A minibinder for a DUF465 domain-containing protein

The surface this binder covers is a largely helical face of a DUF465 domain-containing protein from Alphaproteobacteria, where arginines and acidic side chains are interspersed with nonpolar ones. The binder has 92 residues and meets this face mainly with its first and third helices. Every structure and binding outcome here is a computed prediction, and none has been measured in an experiment.

Target sequence: MAHVRVTNVNHPIPQELMSEKAVSRLVARHGELENELAELTAGPTVDWDGVKLIKRRKLEVAEQLEALKRRLQ

Starting binder sequence: SRRLEILELIAEIESLIEQLDPALLDGDLELATKLVDAIEKLLKRLKRAAAELASEDEDPSNERLQKRVSSVASEVAEVTEEVEAAKAAAAQ

Co-folded model of the target and the binder:
Amino acid sequence: MAHVRVTNVNHPIPQELMSEKAVSRLVARHGELENELAELTAGPTVDWDGVKLIKRRKLEVAEQLEALKRRLQ
Amino acid sequence: SRRLEILELIAEIESLIEQLDPALLDGDLELATKLVDAIEKLLKRLKRAAAELASEDEDPSNERLQKRVSSVASEVAEVTEEVEAAKAAAAQ
């Protein structure tokens, strides 16, 4: 039981912290981009150049998240 | 437009920050330093563009964009400190 919590013994190793931070950043970024897209498309006038940019960024972030997940396996 | 220019600069900075994470995981401090240098140059351009937008236009929608600029600037400061800490640790 105590050894099952070694990573949770409240002393995670630095590399695990960097990995968790990297994943968290990409997840948060994806959510921010979803919110931005929703706001750009909510009004009667849509900035389509902005929409195209945000959609491209969402795809890039999703791709990087998948690459990071594979790396951490 | 100036709004699009700001969005593009934000996107480029964010993309470079996202490349920084694997560089640090790899221990590639040379790449990490180059990424931070590029990010800081883009941040200067972003802050200039944001200041110009604020002086030209008081459209309420710009408030949200200015908050994004501030958020990006804070993130840049955070990752810059992370790289400096990694460099200092490697010099030990």

Each variant is made from the working design, meaning the best one so far, and is compared with it. Replacements always refer to the binder.

The p.Glu14Phe mutant should bind the target less avidly than the starting design. Glu14, in the first helix, lies against the target's Arg29 and forms salt bridges with it and Arg57, though it also sits near the like-charged Glu32. Phenylalanine still rests on Arg29 but offers neither arginine a polar partner, and the binder's Glu18 and Glu75 lose their bridges to Arg29 too. Disturbing this polar network probably explains the loss, and Glu14 stays.

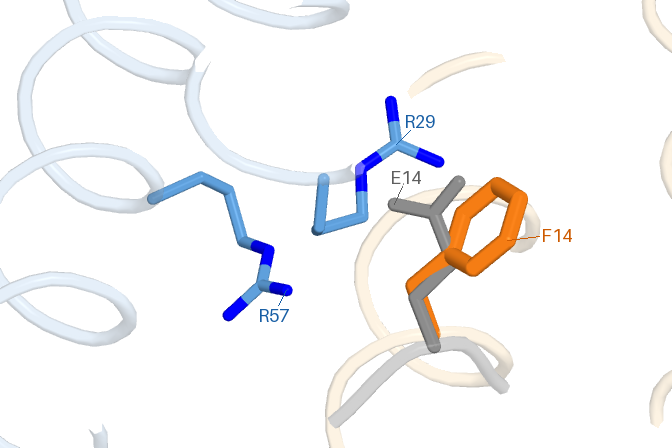
The p.Glu14Phe replacement beside target Arg29 and Arg57, with the old side chain gray, the new one orange and target residues blue. Only one of the repeated predictions is pictured each time, with dashes for its possible hydrogen bonds; the discussion ignores those that don't recur across predictions.

For p.Ser15Arg, the prediction flags a possible affinity gain. Ser15, next along the helix, only grazes the target's Arg57. Arginine is long enough to lie along that residue and form a salt bridge with the target's Glu60, which apparently outweighs bringing two positive charges together. Arg15 enters the working design.

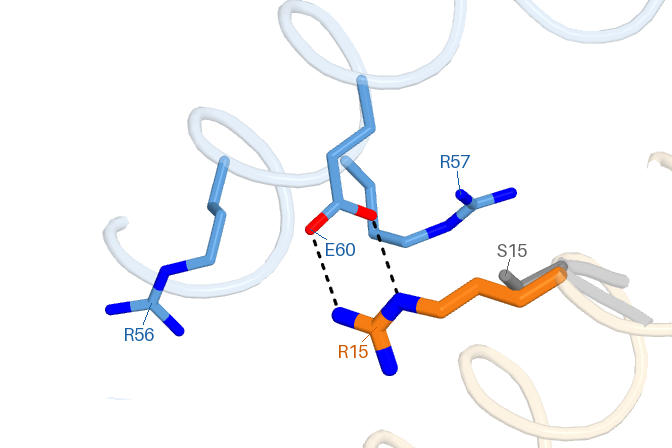
The p.Ser15Arg replacement with target Arg56, Arg57 and Glu60.

The binder is next altered by p.Arg15Gln, and its predicted grip loosens. Glutamine keeps the contact with the target's Arg57 and removes the repulsion, but offers Glu60 only a neutral hydrogen bond. This suggests that the charge pairing is an important part of what arginine supplies, and Arg15 is retained.

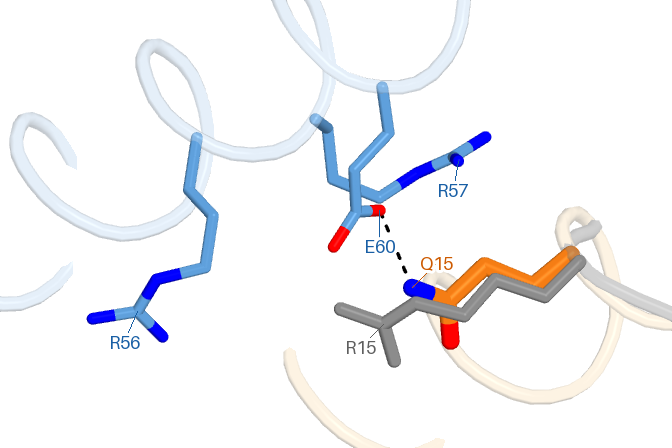
The p.Arg15Gln replacement with target Arg56, Arg57 and Glu60.

Under p.Ala11Gly + p.Arg64Gln, the modelled interaction is disfavoured. Ala11, in the first helix, rests against the target's Arg57, and glycine all but gives up that contact. In the third helix, Arg64's salt bridge to the target's Glu39 becomes a hydrogen bond. A new contact between binder Glu8 and target Leu53 does not compensate. Either replacement could be responsible, and neither is kept.

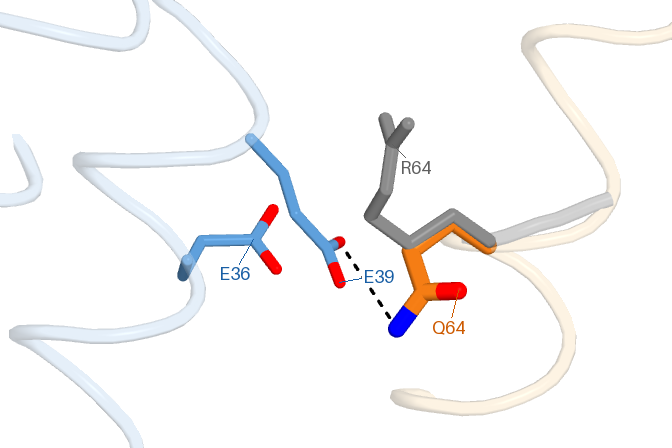
The p.Arg64Gln replacement with target Glu36 and Glu39.

Carrying p.Ala11Trp + p.Leu25His, the binder is predicted to be far weaker than the working design. Tryptophan spreads across the target's Leu33, Leu53, Ile54 and Arg57. Further along the helix, Leu25 lies against the target's Met18, Ser19 and Arg71, of which histidine keeps only Met18. The binder shifts on the target, and among other changes its Glu14 loses the bridge to Arg29 and its Arg15 no longer rests on Arg57. The bulky tryptophan may displace the helix, or histidine may anchor it poorly. Both are dropped.

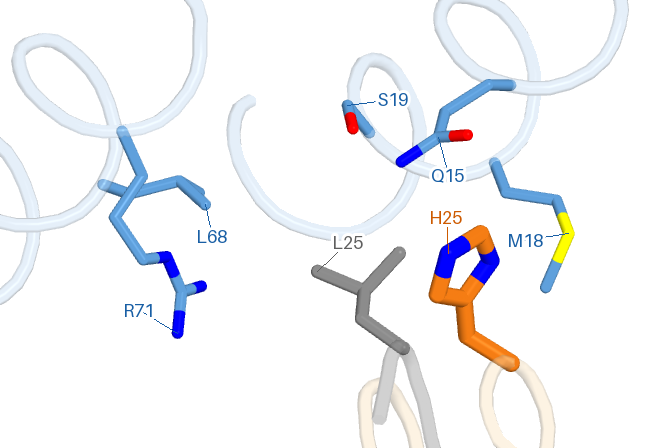
The p.Leu25His replacement with target Gln15, Met18, Ser19, Leu68 and Arg71.

The p.Leu4Ile + p.Arg15Gln variant loses affinity in the prediction. Near the start of the first helix, isoleucine touches the target's Asp49 just as leucine does. Glutamine again reduces the salt bridge with the target's Glu60 to a hydrogen bond, while binder Arg64 gains a bridge to target Glu36. Since p.Arg15Gln is unfavourable alone, it could account for the result, and we learn little about isoleucine. The working design stands.

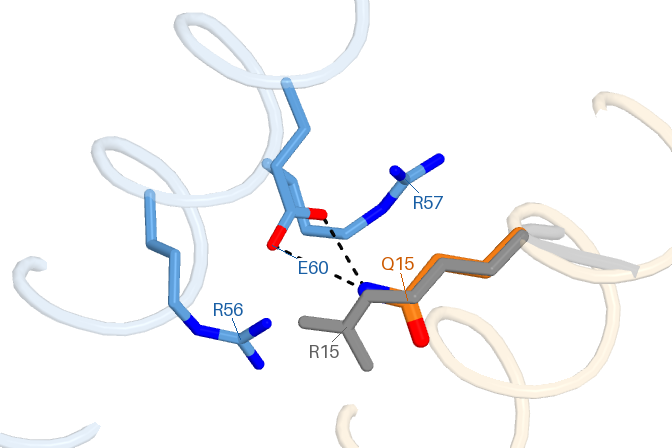
The p.Arg15Gln replacement, made alongside p.Leu4Ile, with target Arg56, Arg57 and Glu60.

The p.Asp26Leu mutant is expected to bind less avidly than the working design. Asp26, toward the end of the first helix, forms a salt bridge with the target's Arg71, whereas leucine finds no lasting partner. Binder Glu8 and Ile17 pick up contacts with target Leu53 and Arg25, respectively, but the missing charge pair seems to matter more. Asp26 stays.

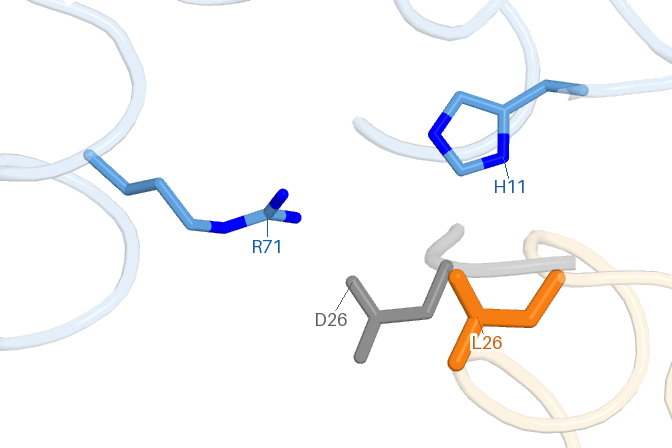
The p.Asp26Leu replacement with target His11 and Arg71.

With p.Leu7Lys, the prediction flags a possible large affinity loss. Leu7, in the first helix, only brushes the target's Gly50 and Leu53, and lysine instead brushes Asp47 without forming a salt bridge. Binder Leu4 loses its contact with target Asp49, while Ile17 gains one with Arg25. These small changes do not explain so large an effect, though leucine may help support the binder's own fold. It is retained.

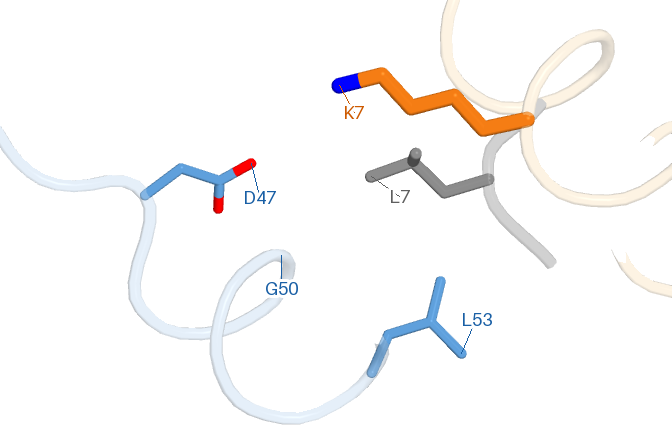
The p.Leu7Lys replacement with target Asp47, Gly50 and Leu53.

Altering the binder by p.Glu14Gln + p.Asp21Gly tightens its computed grip. Gln14 still lies against the target's Arg29 and hydrogen-bonds to Arg57, giving up glutamate's salt bridges but also its repulsion from Glu32. Unlike phenylalanine, it remains a polar partner, which may be why it is accommodated. Two turns along, Asp21 touches the target's Ala22 and bridges to Arg25, while glycine merely skims Ala22. Relief of the repulsion might help, but the contacts do not clearly explain the gain, and neither replacement can be credited alone. Both join Arg15 in the working design.

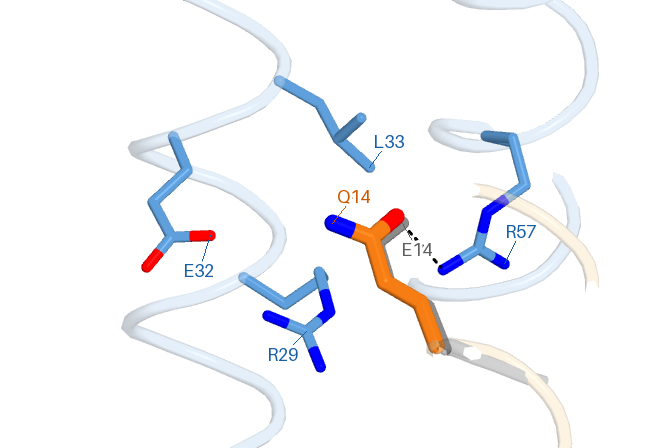
The p.Glu14Gln replacement with target Arg29, Glu32, Leu33 and Arg57.

Under p.Leu25Arg, interaction with the target is predicted to be strongly disfavoured. Leucine fits against the target's Met18, Ser19 and Arg71. Arginine keeps Ser19 and reaches the target's Gln15 and Leu72, but leaves Met18 and puts a positive charge near Arg71. Further off, target Leu53 loses binder Ala11 and gains Glu8. Poorer nonpolar fit and repulsion probably both contribute, and Leu25 stays.

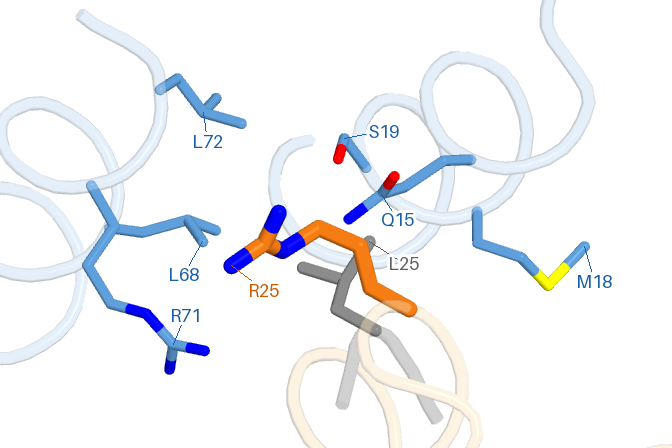
The p.Leu25Arg replacement with target Gln15, Met18, Ser19, Leu68, Arg71 and Leu72.

Carrying p.Leu25Ala + p.Asp26Leu, the binder is expected to be much weaker than the working design. Alanine still touches the target's Met18 and Ser19, and its backbone hydrogen-bonds to the target's Gln15, but it no longer reaches Arg71. The neighbouring leucine cannot replace aspartate's salt bridge, so both holds on Arg71 are essentially gone. Binder Leu24 gains contact with Met18, while Arg64 stops resting on target Glu39. The loss exceeds that from p.Asp26Leu alone on the earlier working design, suggesting that size at position 25 matters too. Neither replacement is kept.

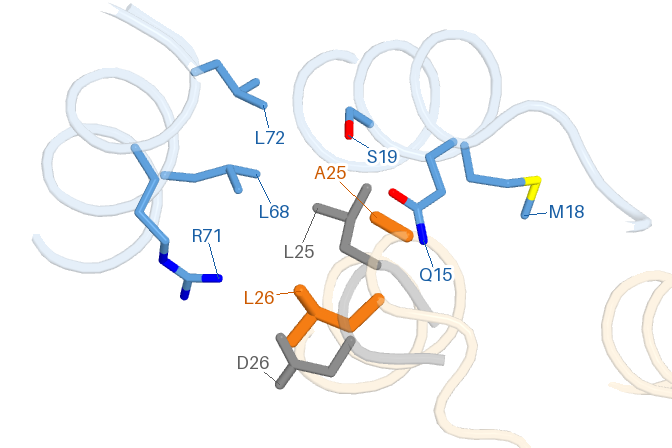
The p.Leu25Ala + p.Asp26Leu replacements with target Gln15, Met18, Ser19, Leu68, Arg71 and Leu72.

The p.Glu18Asp + p.Asp26Leu variant loses a great deal of predicted affinity. Glu18, midway along the first helix, touches the target's Leu26 and bridges Arg29 and Arg57. The shorter aspartate keeps these partners and also lies against Arg29, but binder Ala11 and Gln14 lose their contacts with Arg57. The bridge from position 26 to target Arg71 disappears again. Shortening the acid may unsettle its neighbours and compound that loss. The pair is discarded.

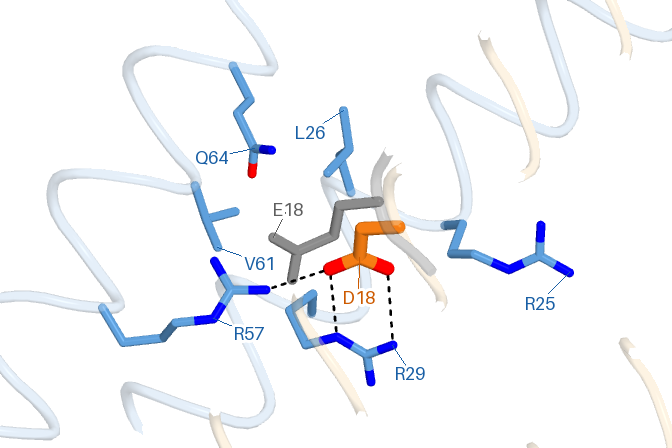
The p.Glu18Asp replacement with target Arg25, Leu26, Arg29, Arg57, Val61 and Gln64.

The p.Leu25Ala + p.Arg68Met mutant should bind far less avidly than the working design. Alanine again falls short of the target's Arg71. In the third helix, methionine lies against the target's Glu36 as Arg68 does, but cannot form its salt bridge. Binder Ala11 also loses touch with target Leu53. The blame cannot be divided, although the result fits the other losses seen when Leu25 is replaced. Neither change is carried forward.

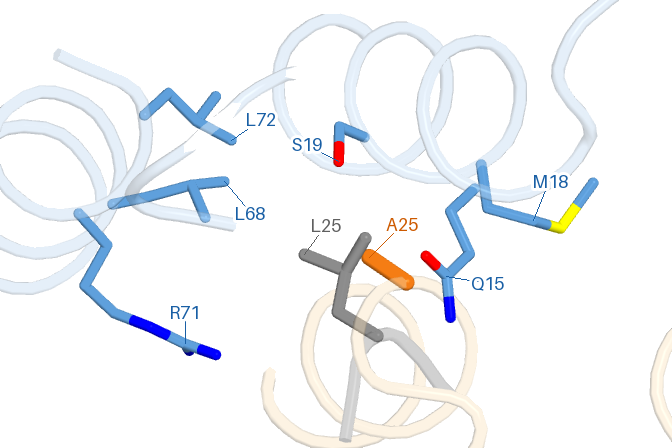
The p.Leu25Ala replacement with target Gln15, Met18, Ser19, Leu68, Arg71 and Leu72.

For p.Asp26Leu + p.Asp57Thr, the prediction flags a possible affinity loss. Binder position 57 lies in a loop and makes no lasting target contact with either side chain. At position 26 the salt bridge to the target's Arg71 is lost, and binder Leu25 also parts from that arginine. The outcome resembles that of p.Asp26Leu alone, so the missing bridge is the likelier cause. Both aspartates stay.

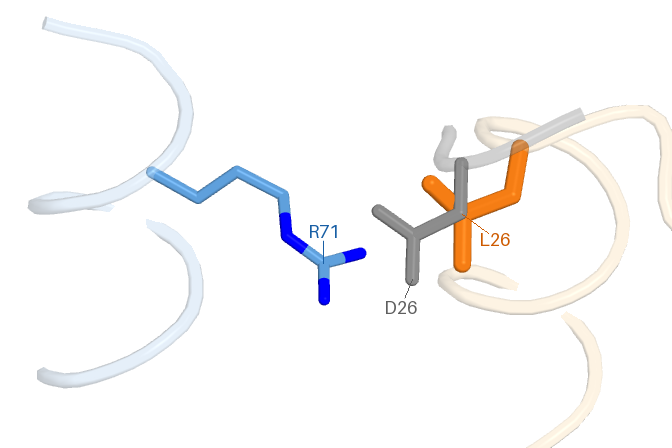
The p.Asp26Leu replacement with target Arg71.

When the binder is altered by p.Val79Ile, its predicted grip stays about as it is. Both side chains, in the third helix, make only glancing contact with the target's Arg25, so the extra carbon appears to add little. Binder Glu82 loses its bridge to target Lys21 without evident cost. The working design keeps Val79.

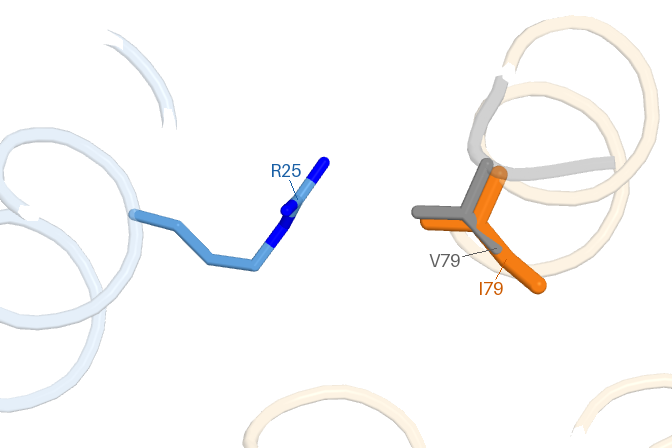
The p.Val79Ile replacement with target Arg25.

Under p.Glu18Asp, the computed interaction is disfavoured. Aspartate keeps the contact with the target's Leu26 and the bridge to Arg29, but loses the bridge to Arg57. Aspartate does preserve that bridge when paired with p.Asp26Leu, but there its neighbours lose hold of Arg57. Both results suggest that glutamate's extra length lets the helix engage this arginine fully, and Glu18 stays.

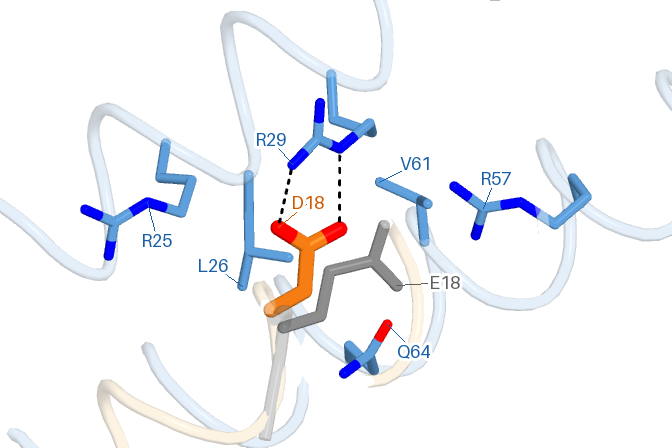
The p.Glu18Asp replacement with target Arg25, Leu26, Arg29, Arg57, Val61 and Gln64.

The best design overall carries p.Glu14Gln + p.Ser15Arg + p.Asp21Gly. It is predicted to bind far better than the starting design, and its interface is modelled with confidence.

Final binder sequence: SRRLEILELIAEIQRLIEQLGPALLDGDLELATKLVDAIEKLLKRLKRAAAELASEDEDPSNERLQKRVSSVASEVAEVTEEVEAAKAAAAQ

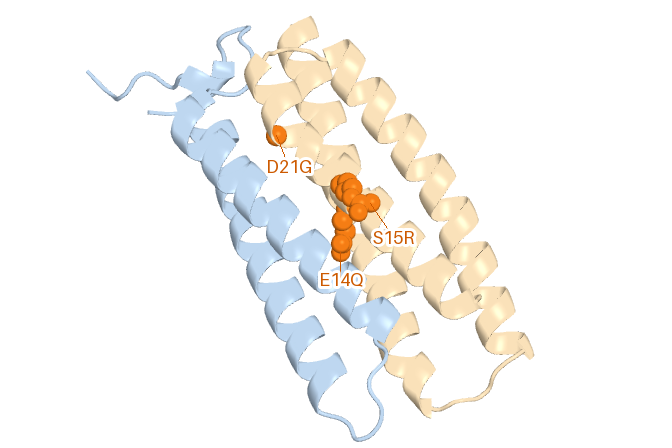
The final complex, with the target pale blue, the binder pale orange and side chains that differ from the start as orange spheres.

The predictions favour a binder whose first helix carries much of the interface. Position 15 does best with arginine reaching the target's Glu60, and position 18 with glutamate spanning Arg29 and Arg57. Position 25 favours leucine against the target's Met18, Ser19 and Arg71, with aspartate at 26 pairing with that same arginine. Glutamine at 14 and glycine at 21 are favoured as a pair, and leucine is preferred to lysine at 7. Evidence from combined replacements also supports keeping a small alanine at 11 and, in the third helix, Arg64 and Arg68 opposite the target's Glu39 and Glu36. Binder Glu75 and Glu82 meet the target's basic Lys21, Arg25 and Arg29 between them, though neither is replaced here.

The predictions argue against phenylalanine at 14, a neutral side chain at 15, a shorter acid at 18, arginine at 25 and leucine in place of the acid at 26. Large predicted losses also accompany alanine or histidine at 25 and tryptophan at 11, though only in combinations. On this surface, the favoured side chains mostly match both the charge of their partners and the distance to them.